# Reading a minibinder's interface with MsrA

The surface this binder covers on peptide methionine sulfoxide reductase MsrA combines a cluster of aromatic side chains, a loop carrying an aspartate and an isoleucine, and a helix that presents an arginine. The binder is a helical protein of 70 residues. All structures and binding changes described here come from computation, with nothing measured in a laboratory.

Target sequence: MAKAYFAAGCFWGIQQRFSRLDGVEKTTVGYMGGVTDSPEYESVCTGKTGHAEVVEVDYDSSVIDFGSLLSYFFDWHDPTEVNRQGPDIGTQYRTAIFPQTDKQLSKAEEKINQLSRSGRYSRPIATNIERADNFWPAEDYHQHYLNKRGHGH

Starting binder sequence: QLFKITKEEMEEYNEKFVAYYQNGDIKAALEVAKELVKNFDSEEEFEEAHEAYGVISSSLHFYAIKVFEQ

The two are predicted to dock like this:
């Protein structure tokens, strides 16, 4: 079992998408990359904590690899937006990857380089590769939010 | 025609909400959410407008839903 950490705007939708993948065993939404301890949704929403909205993905690397998770991550959002994702404006909605190993770091760097050369995007890829030691789980209300409300996708 | 509120009007609520919230005026931001909700007869109608227009932030959506549920 391995862990991966992705930020792609509001964590509700990205959690639902990752949770549906074969080989993903568990997903948890939370906050990562900021300067405050014990962040809560209210404080993170100000955009002043430095935290991103992040999905923690627990996956079986024998079923799905990190490279595949990266491909899905980039398919599911606009990685050219800076400190926003659609109508979600603020640093908490930035596109980012938080590698946990040197291998994840190398894979993320290679994927960004590959996509940047591909001509797929009309603007530069803005995805940050960030180091952070702590992932702070969000409140229970936010976990699997779309599923609990019966929203598809 | 589908909704009493237009896409542009809904976007204006979002702009006010984000400005108040990012400035730390949470009470004013929550009042914007309450005013937005008044344009809909139900939570279901609000969700349909949100899906159709796609112009409000996840945080405004979150607090608008709380208004309906209170």
């Amino acid at each position: 079992m391995a862990k991966a950490y992705f930020a792609a705007g509001c964590f509700w939708g990205i959690q639902q998408r990752f949770s549906r993948l074969d080989g993903v065993e568990k997903t948890t939404v939370g906050y990562m990359g900021g300067v405050t301890d014990s962040p809560e949704y209210e404080s993170v929403c100000t955009g002043k904590t430095g935290h991103a909205e992040v999905v923690e993905v627990d996956y079986d690397s024998s079923v799905i690899d990190f490279g595949s998770l990266l491909s899905y991550f980039f398919d599911w959002h606009d990685p050219t937006e800076v400190n926003r994702q659609g109508p979600d404006i603020g640093t908490q909605y930035r596109t980012a990857i938080f590698p946990q190993t040197d291998k994840q770091l190398s894979k993320a760097e290679e994927k960004i380089n590959q996509l940047s050369r591909s001509g797929r995007y009309s603007r530069p890829i803005a995805t940050n590769i960030e180091r952070a030691d702590n992932f702070w789980p969000a409140e229970d209300y936010h976990q699997h939010y779309l599923n609990k409300r019966g929203h598809g996708h | 025609q589908l909704f009493k509120i237009t896409k542009e009007e809904m976007e204006e609520y979002n702009e006010k909400f984000v400005a108040y919230y990012q400035n730390g005026d949470i009470k004013a931001a929550l009042e914007v959410a309450k005013e937005l909700v008044k344009n809909f007869d139900s939570e279901e109608e609000f969700e349909e407008a949100h899906e159709a227009y796609g112009v409000i932030s996840s945080s405004l959506h979150f607090y608008a839903i709380k208004v309906f549920e209170q």

At the start, binder helix 4 sets F62 against the target's aromatic residues W12, Y41, Y141 and H142. Binder S58 rests on target C10 and W12 and hydrogen-bonds to target D88. From helix 1, binder Y21 covers target E42, C45 and T46, while binder Q22 links target K48 and I89. Binder E43 and E47, on helix 3, form salt bridges with target R149.

Each mutant is made from the working design, meaning the best so far, and compared with it. Only an improvement replaces it.

## Helix 4 and the aromatic cluster

Problem: Is N23G/S58Y predicted to improve on the starting design?

Solution: No, it is a large step backward, and no reliable pose emerges. Binder N23, on helix 1, only grazes target K48, whereas binder S58 bonds to target D88 through both backbone and side chain. Tyrosine may be too bulky there, but glycine can also loosen a helix, so the blame cannot be divided.

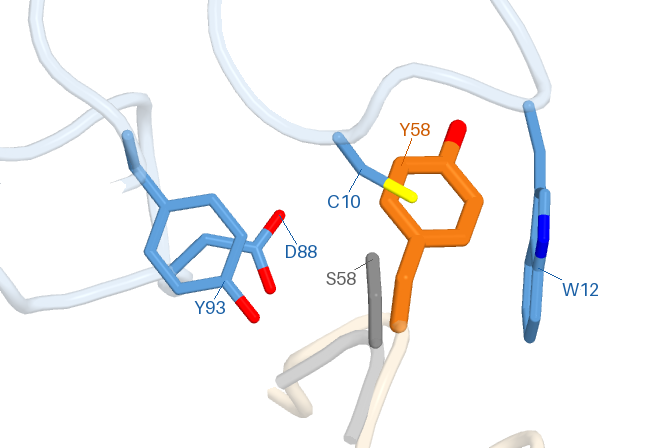
S58Y is shown with target C10, W12, D88 and Y93, with the old side chain gray, the new one orange and target residues blue. Each close-up shows one of several predicted models, with close polar atoms joined by dashes; a bond that most other predictions lack is treated as absent in the text.

Problem: Is N14Y/F62L expected to bind the target worse?

Solution: Yes, far worse in the prediction, with the binder's placement uncertain. Leucine lacks the flat ring that binder F62 lays against the aromatic cluster. That may matter, but so may the bulk added at binder N14, which brushes target P87 from helix 1.

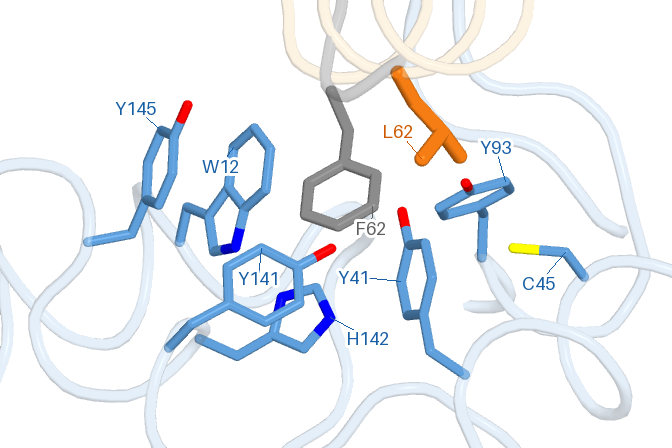
F62L is shown among target W12, Y41, Y141, H142 and Y145.

Problem: What is the computed verdict on S58A/I65R?

Solution: Detrimental, and there is no trustworthy pose to inspect. Alanine removes the hydroxyl that binder S58 offers target D88. Arginine puts a positive charge where binder I65 leans on the positive target R149. Either a lost hydrogen bond or charge repulsion could account for the drop.

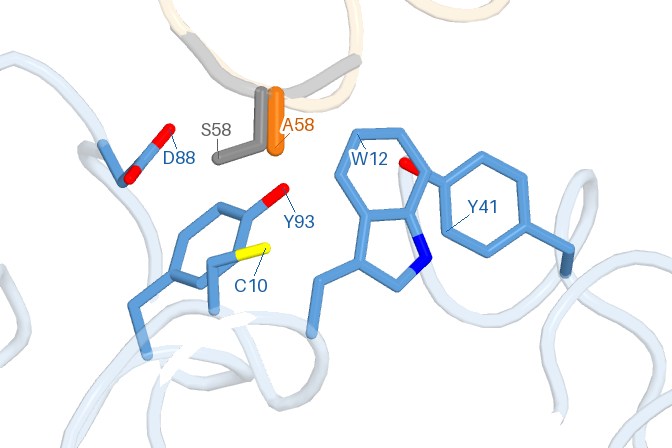
S58A is shown beside target C10, W12 and D88.

Problem: Does E69P improve predicted binding over the working design?

Solution: No, it is on par and is not kept. Binder E69 only skims target Y141 and R149, and proline makes no lasting contact. Elsewhere, binder N14 gains a hydrogen bond to the backbone of target P87. Proline usually disrupts helices, but so near the chain's end it probably has little to disturb.

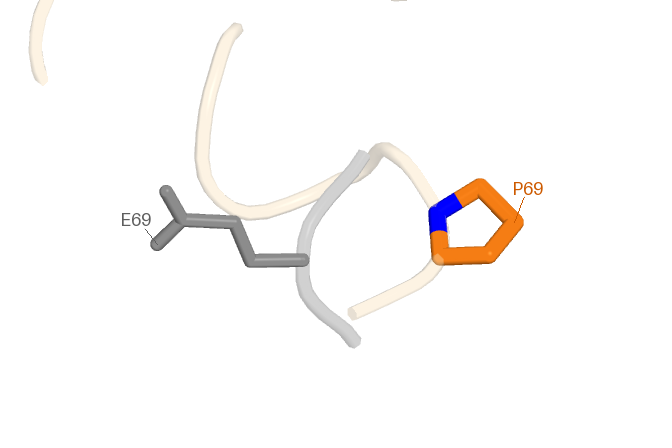
E69P is shown with the old binder laid onto the new pose and no target residue near enough to draw.

Problem: Should we expect F62W to bind worse?

Solution: Yes, predicted binding is worse, and the pose is unresolved. Tryptophan keeps binder position 62 aromatic, but its double ring may not fit the space that phenylalanine occupies among target W12, Y41, Y141 and H142.

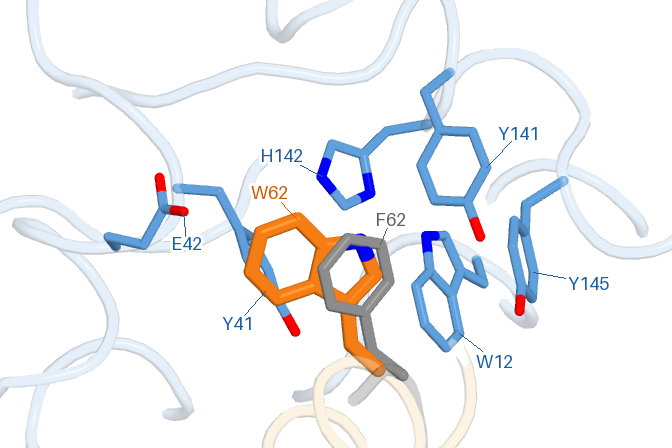
F62W is shown with target W12, Y41, Y141, H142 and Y145.

Problem: What verdict does the prediction give K66W?

Solution: Strongly detrimental. Binder K66, on helix 4, makes only glancing contact with target Y141, and the mutant cannot be placed reliably. So faint a contact does not explain so large a loss.

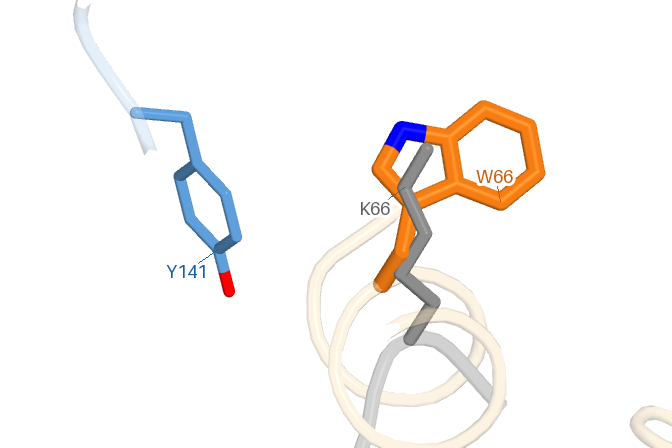
K66W is shown near target Y141.

Problem: Is H61Y a predicted improvement over the working design?

Solution: Yes, a large one, and it is carried forward. Binder H61, on helix 4, scarcely reaches target W12 and Y145. Tyrosine lies against both and hydrogen-bonds to target R149, while binder F62 gains contact with target Y145. A ring tipped with a hydroxyl plausibly suits this mix of aromatic and charged neighbours, though some of the benefit may come simply from removing histidine.

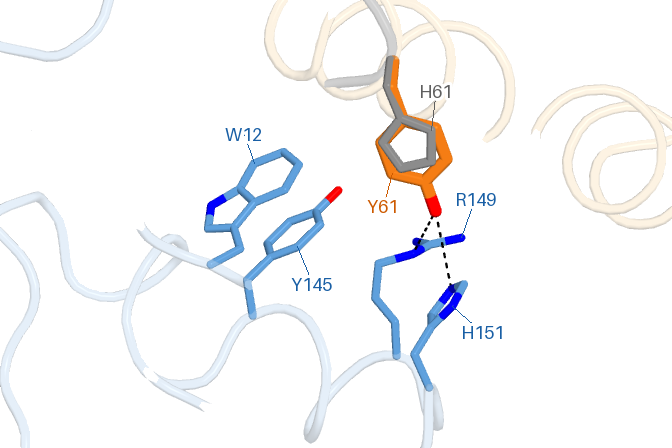
H61Y is shown with target W12, Y145, R149 and H151.

Problem: Is Y63L predicted to weaken binding?

Solution: Yes, it fares worse. In the working design, Y63 on binder helix 4 rests against target Y41, whereas leucine finds no consistent contact. Binder Y21 also loses its hydrogen bond to the backbone of target E42. The ring may help seat this side of the binder, although neither lost contact is shown to be the cause.

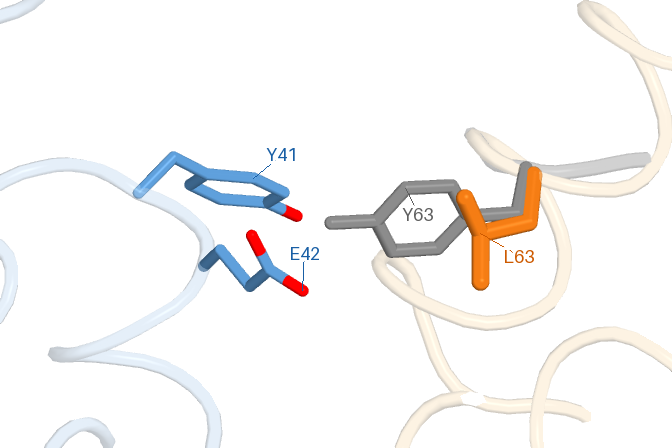
Y63L is shown beside target Y41 and E42.

## Around the target's D88 loop

Problem: What is the predicted verdict on Q22W/S58H?

Solution: Strongly detrimental, with no dependable pose. Tryptophan replaces the amide through which binder Q22 bonds to the backbone of target I89, and histidine puts a ring where binder S58 meets target D88. Both edits could crowd a close polar contact, and this mutant does not separate them.

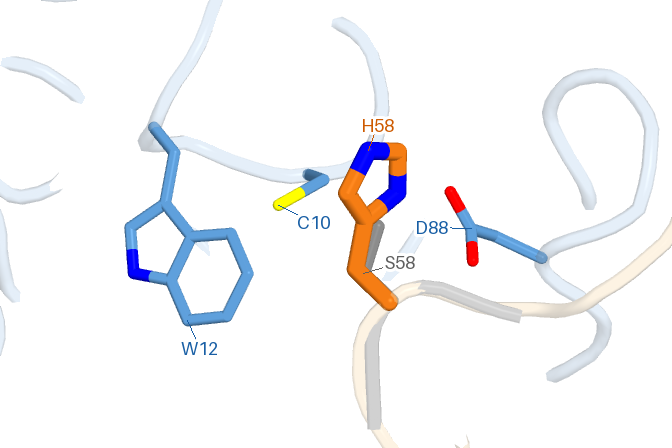
S58H is shown with target C10, W12 and D88.

Problem: Is E47S/S57K expected to improve on the working design?

Solution: No, it is a big step backward in the prediction, and the binding arrangement is unclear. Serine cannot reproduce the salt bridge from binder E47 to target R149. Lysine at binder loop position 57 might seem a natural partner for target D88, but it is much longer than the serine resting there. Either edit could be responsible.

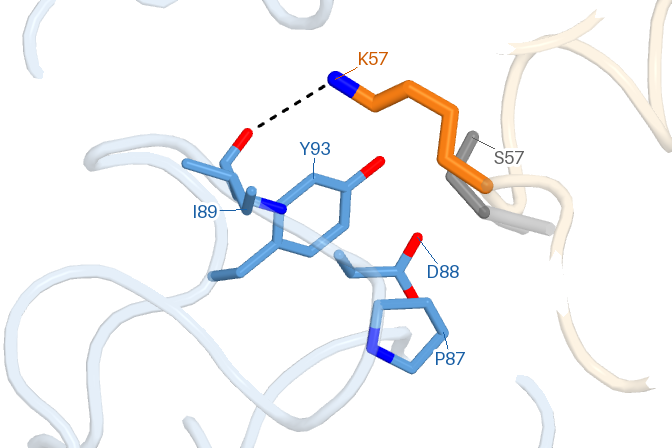
S57K is shown with target P87, D88, I89 and Y93.

Problem: Is S57V alone expected to bind worse?

Solution: Yes, predicted binding is far worse, and no convincing pose remains. This isolates binder position 57. Valine branches close to the backbone and has no hydroxyl, so it may suit neither the shape of the binder's loop nor the charged target D88. A need for a small polar residue would fit the lysine mutant too.

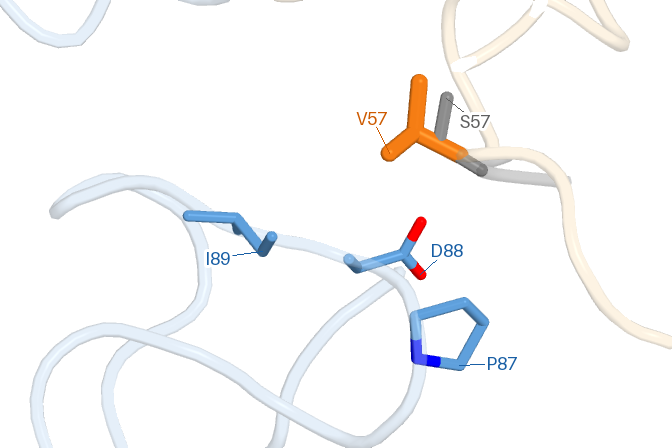
S57V is shown beside target P87, D88 and I89.

## Facing target Y141 and R149

Problem: What is the modelled verdict on Y13L/I65V?

Solution: Neutral, so neither edit is kept. Binder position 13, on helix 1, has no persistent target contact with either residue. At binder position 65, valine still leans on target R149, suggesting that a shorter hydrophobic side chain suffices. The working design's salt bridge from binder E69 to target R149 disappears without evident cost.

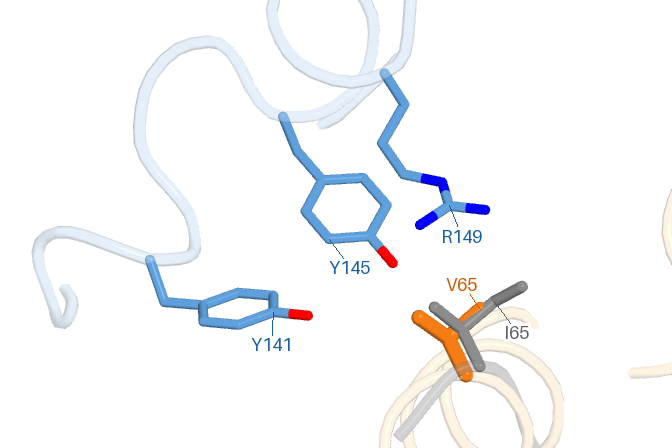
I65V is shown with target Y141, Y145 and R149.

Problem: Does F62M improve predicted binding?

Solution: No, it is on par, and phenylalanine stays. Methionine keeps contact with target W12, Y41 and Y141 but gives up H142 and Y145. Binder S59 and Y63 gain hydrogen bonds to target Y41 and E42 respectively, and binder K66 settles against target Y141. Binder Y21 loses its bond to target E42 and its contact with target T46. Flexible methionine may adapt where tryptophan cannot, with the gains offsetting the losses.

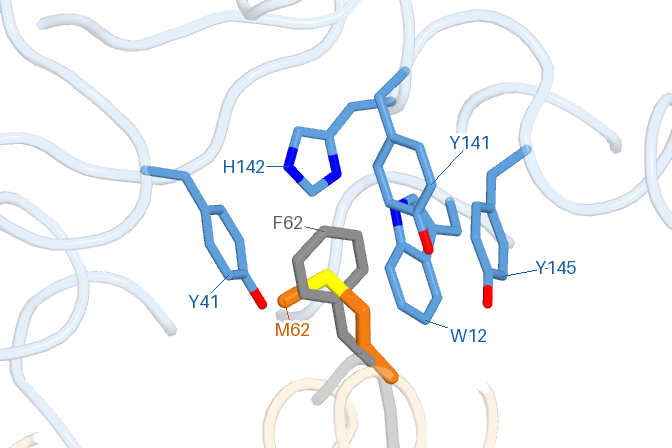
F62M is shown among target W12, Y41, Y141, H142 and Y145.

## Helix 1 and the surrounding interface

Problem: Is Q22Y predicted to bind the target worse?

Solution: Yes, far worse, and its position on the target is uncertain. Binder Q22 bonds through its backbone to target K48 and through its side chain to the backbone of target I89. A rigid ring probably cannot reproduce that geometry, which also fits the mutant containing Q22W.

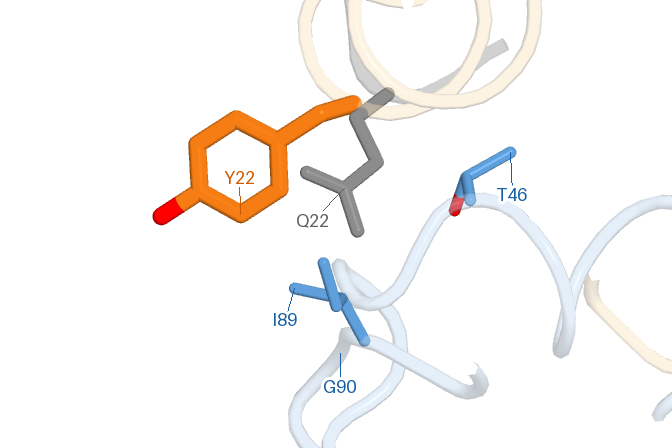
Q22Y is shown with target T46, I89 and G90.

Problem: What is the computed verdict on V18I?

Solution: Beneficial, and it joins H61Y in the working design. Both valine and isoleucine at this position on binder helix 1 sit against target I89. The partner is unchanged, so we can only infer that the extra carbon gives a snugger hydrophobic fit.

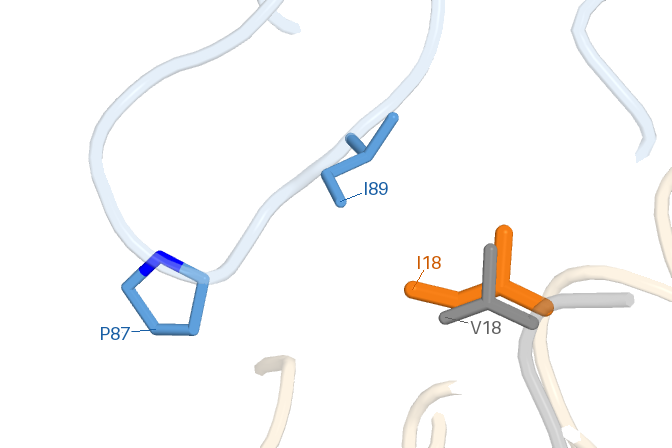
V18I is shown beside target P87 and I89.

Problem: Is N14Q a predicted improvement on the working design?

Solution: No, it is a large step backward. Both amides at binder position 14 merely brush target P87, but binder I18 now loses its contact with target I89. A longer side chain may shift how helix 1 sits. This also cautions us against blaming the N14Y/F62L result on leucine alone.

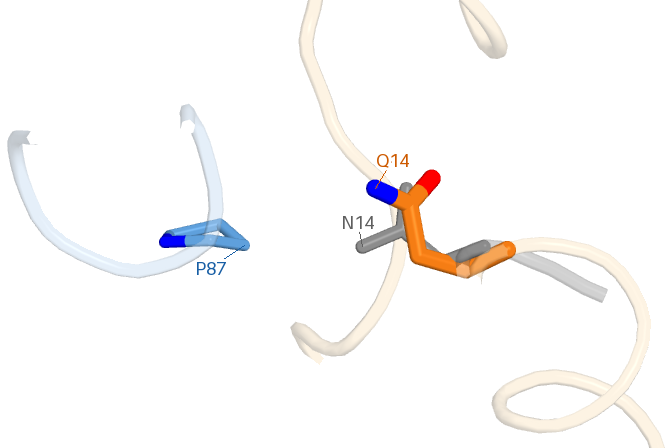
N14Q is shown near target P87.

Problem: Should we expect Y21M/A52E to bind worse?

Solution: No, it is predicted to bind better, and both edits are carried forward. Binder M21 keeps only target C45 from tyrosine's contacts, while binder I26 gains contact with target T46. Binder position 52, on helix 3, has no regular target contact before or after. Slimmer methionine may let its neighbours settle closer, or glutamate may act indirectly, so neither gets the credit alone.

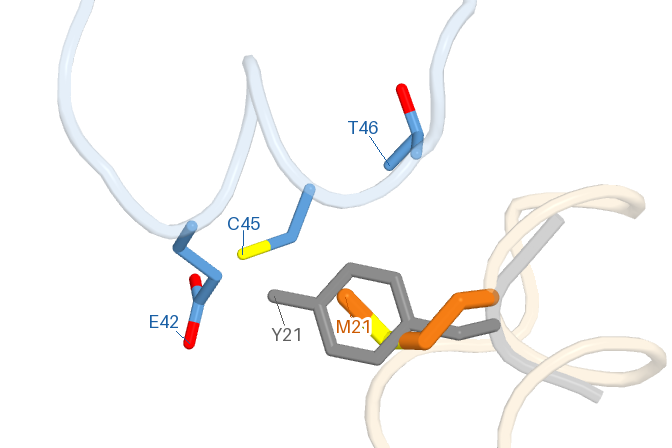
Y21M is shown with target E42, C45 and T46.

Problem: What verdict does the prediction give Y61E?

Solution: Neutral, and tyrosine stays. Glutamate only grazes target W12, giving up the ring's packing and its hydrogen bond to target R149. Binder F62 and Y63 also lose contact with target Y145 and Y41 respectively. The contacts do not explain why this costs so little, given the large gain from H61Y. In this changed background, tyrosine appears replaceable.

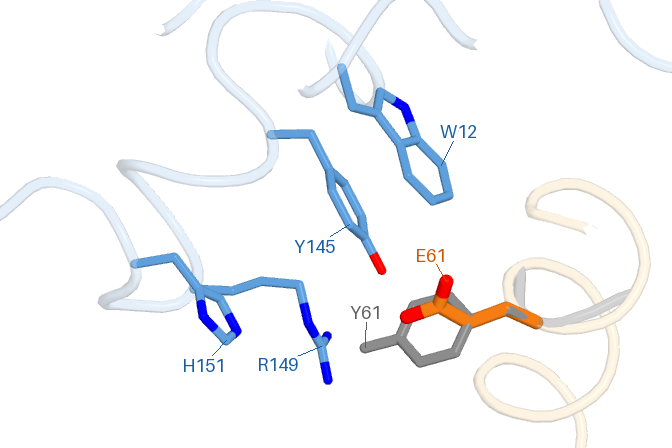
Y61E is shown with target W12, Y145, R149 and H151.

Problem: Is I26V expected to improve on the working design?

Solution: No, predicted binding is on par, and isoleucine stays. Binder I26, on helix 2, lies against target E42 and T46, while valine reaches only E42. The contact with target T46 therefore seems dispensable, which makes it a doubtful explanation for the gain from Y21M/A52E.

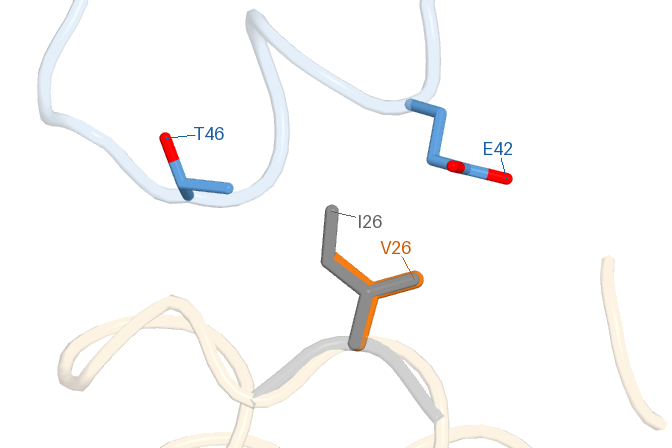
I26V is shown beside target E42 and T46.

## The whole interface

The best design in this series carries V18I/Y21M/A52E/H61Y. It is predicted to bind far better than the start, and its interface is modelled with confidence.

Final binder sequence: QLFKITKEEMEEYNEKFIAYMQNGDIKAALEVAKELVKNFDSEEEFEEAHEEYGVISSSLYFYAIKVFEQ

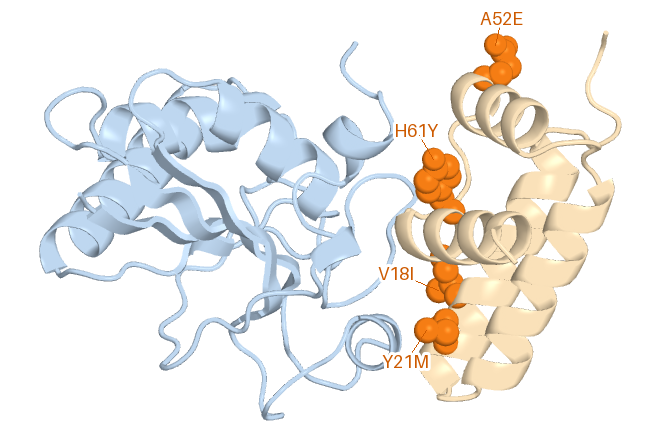
The final complex is shown with the target pale blue, the binder pale orange and the side chains that differ from the start as orange spheres.

What, then, does MsrA want from a binder? Along the target's D88 loop, the predictions favor a close fit: isoleucine at binder position 18, glutamine at 22, and small polar serines at 57 and 58. The case for binder S58 is less direct, because its replacements always come with another edit.

At the aromatic cluster, they favor phenylalanine at binder position 62, with methionine tolerated, and tyrosine over leucine at 63. At binder position 61, tyrosine is far preferable to histidine, although glutamate matches it in a later background. Around target R149, the best design keeps acidic binder E43 and E47 and a hydrophobic residue at 65. Binder M21 and E52 are favored as a pair, while binder positions 26, 65 and 69 allow some latitude.

The predictions argue against aromatic rings at binder position 22, larger residues at 57 and probably 58, and tryptophan at 62 or 66. They also disfavor lengthening binder N14, a reminder that light contact with the target does not make a position free to change.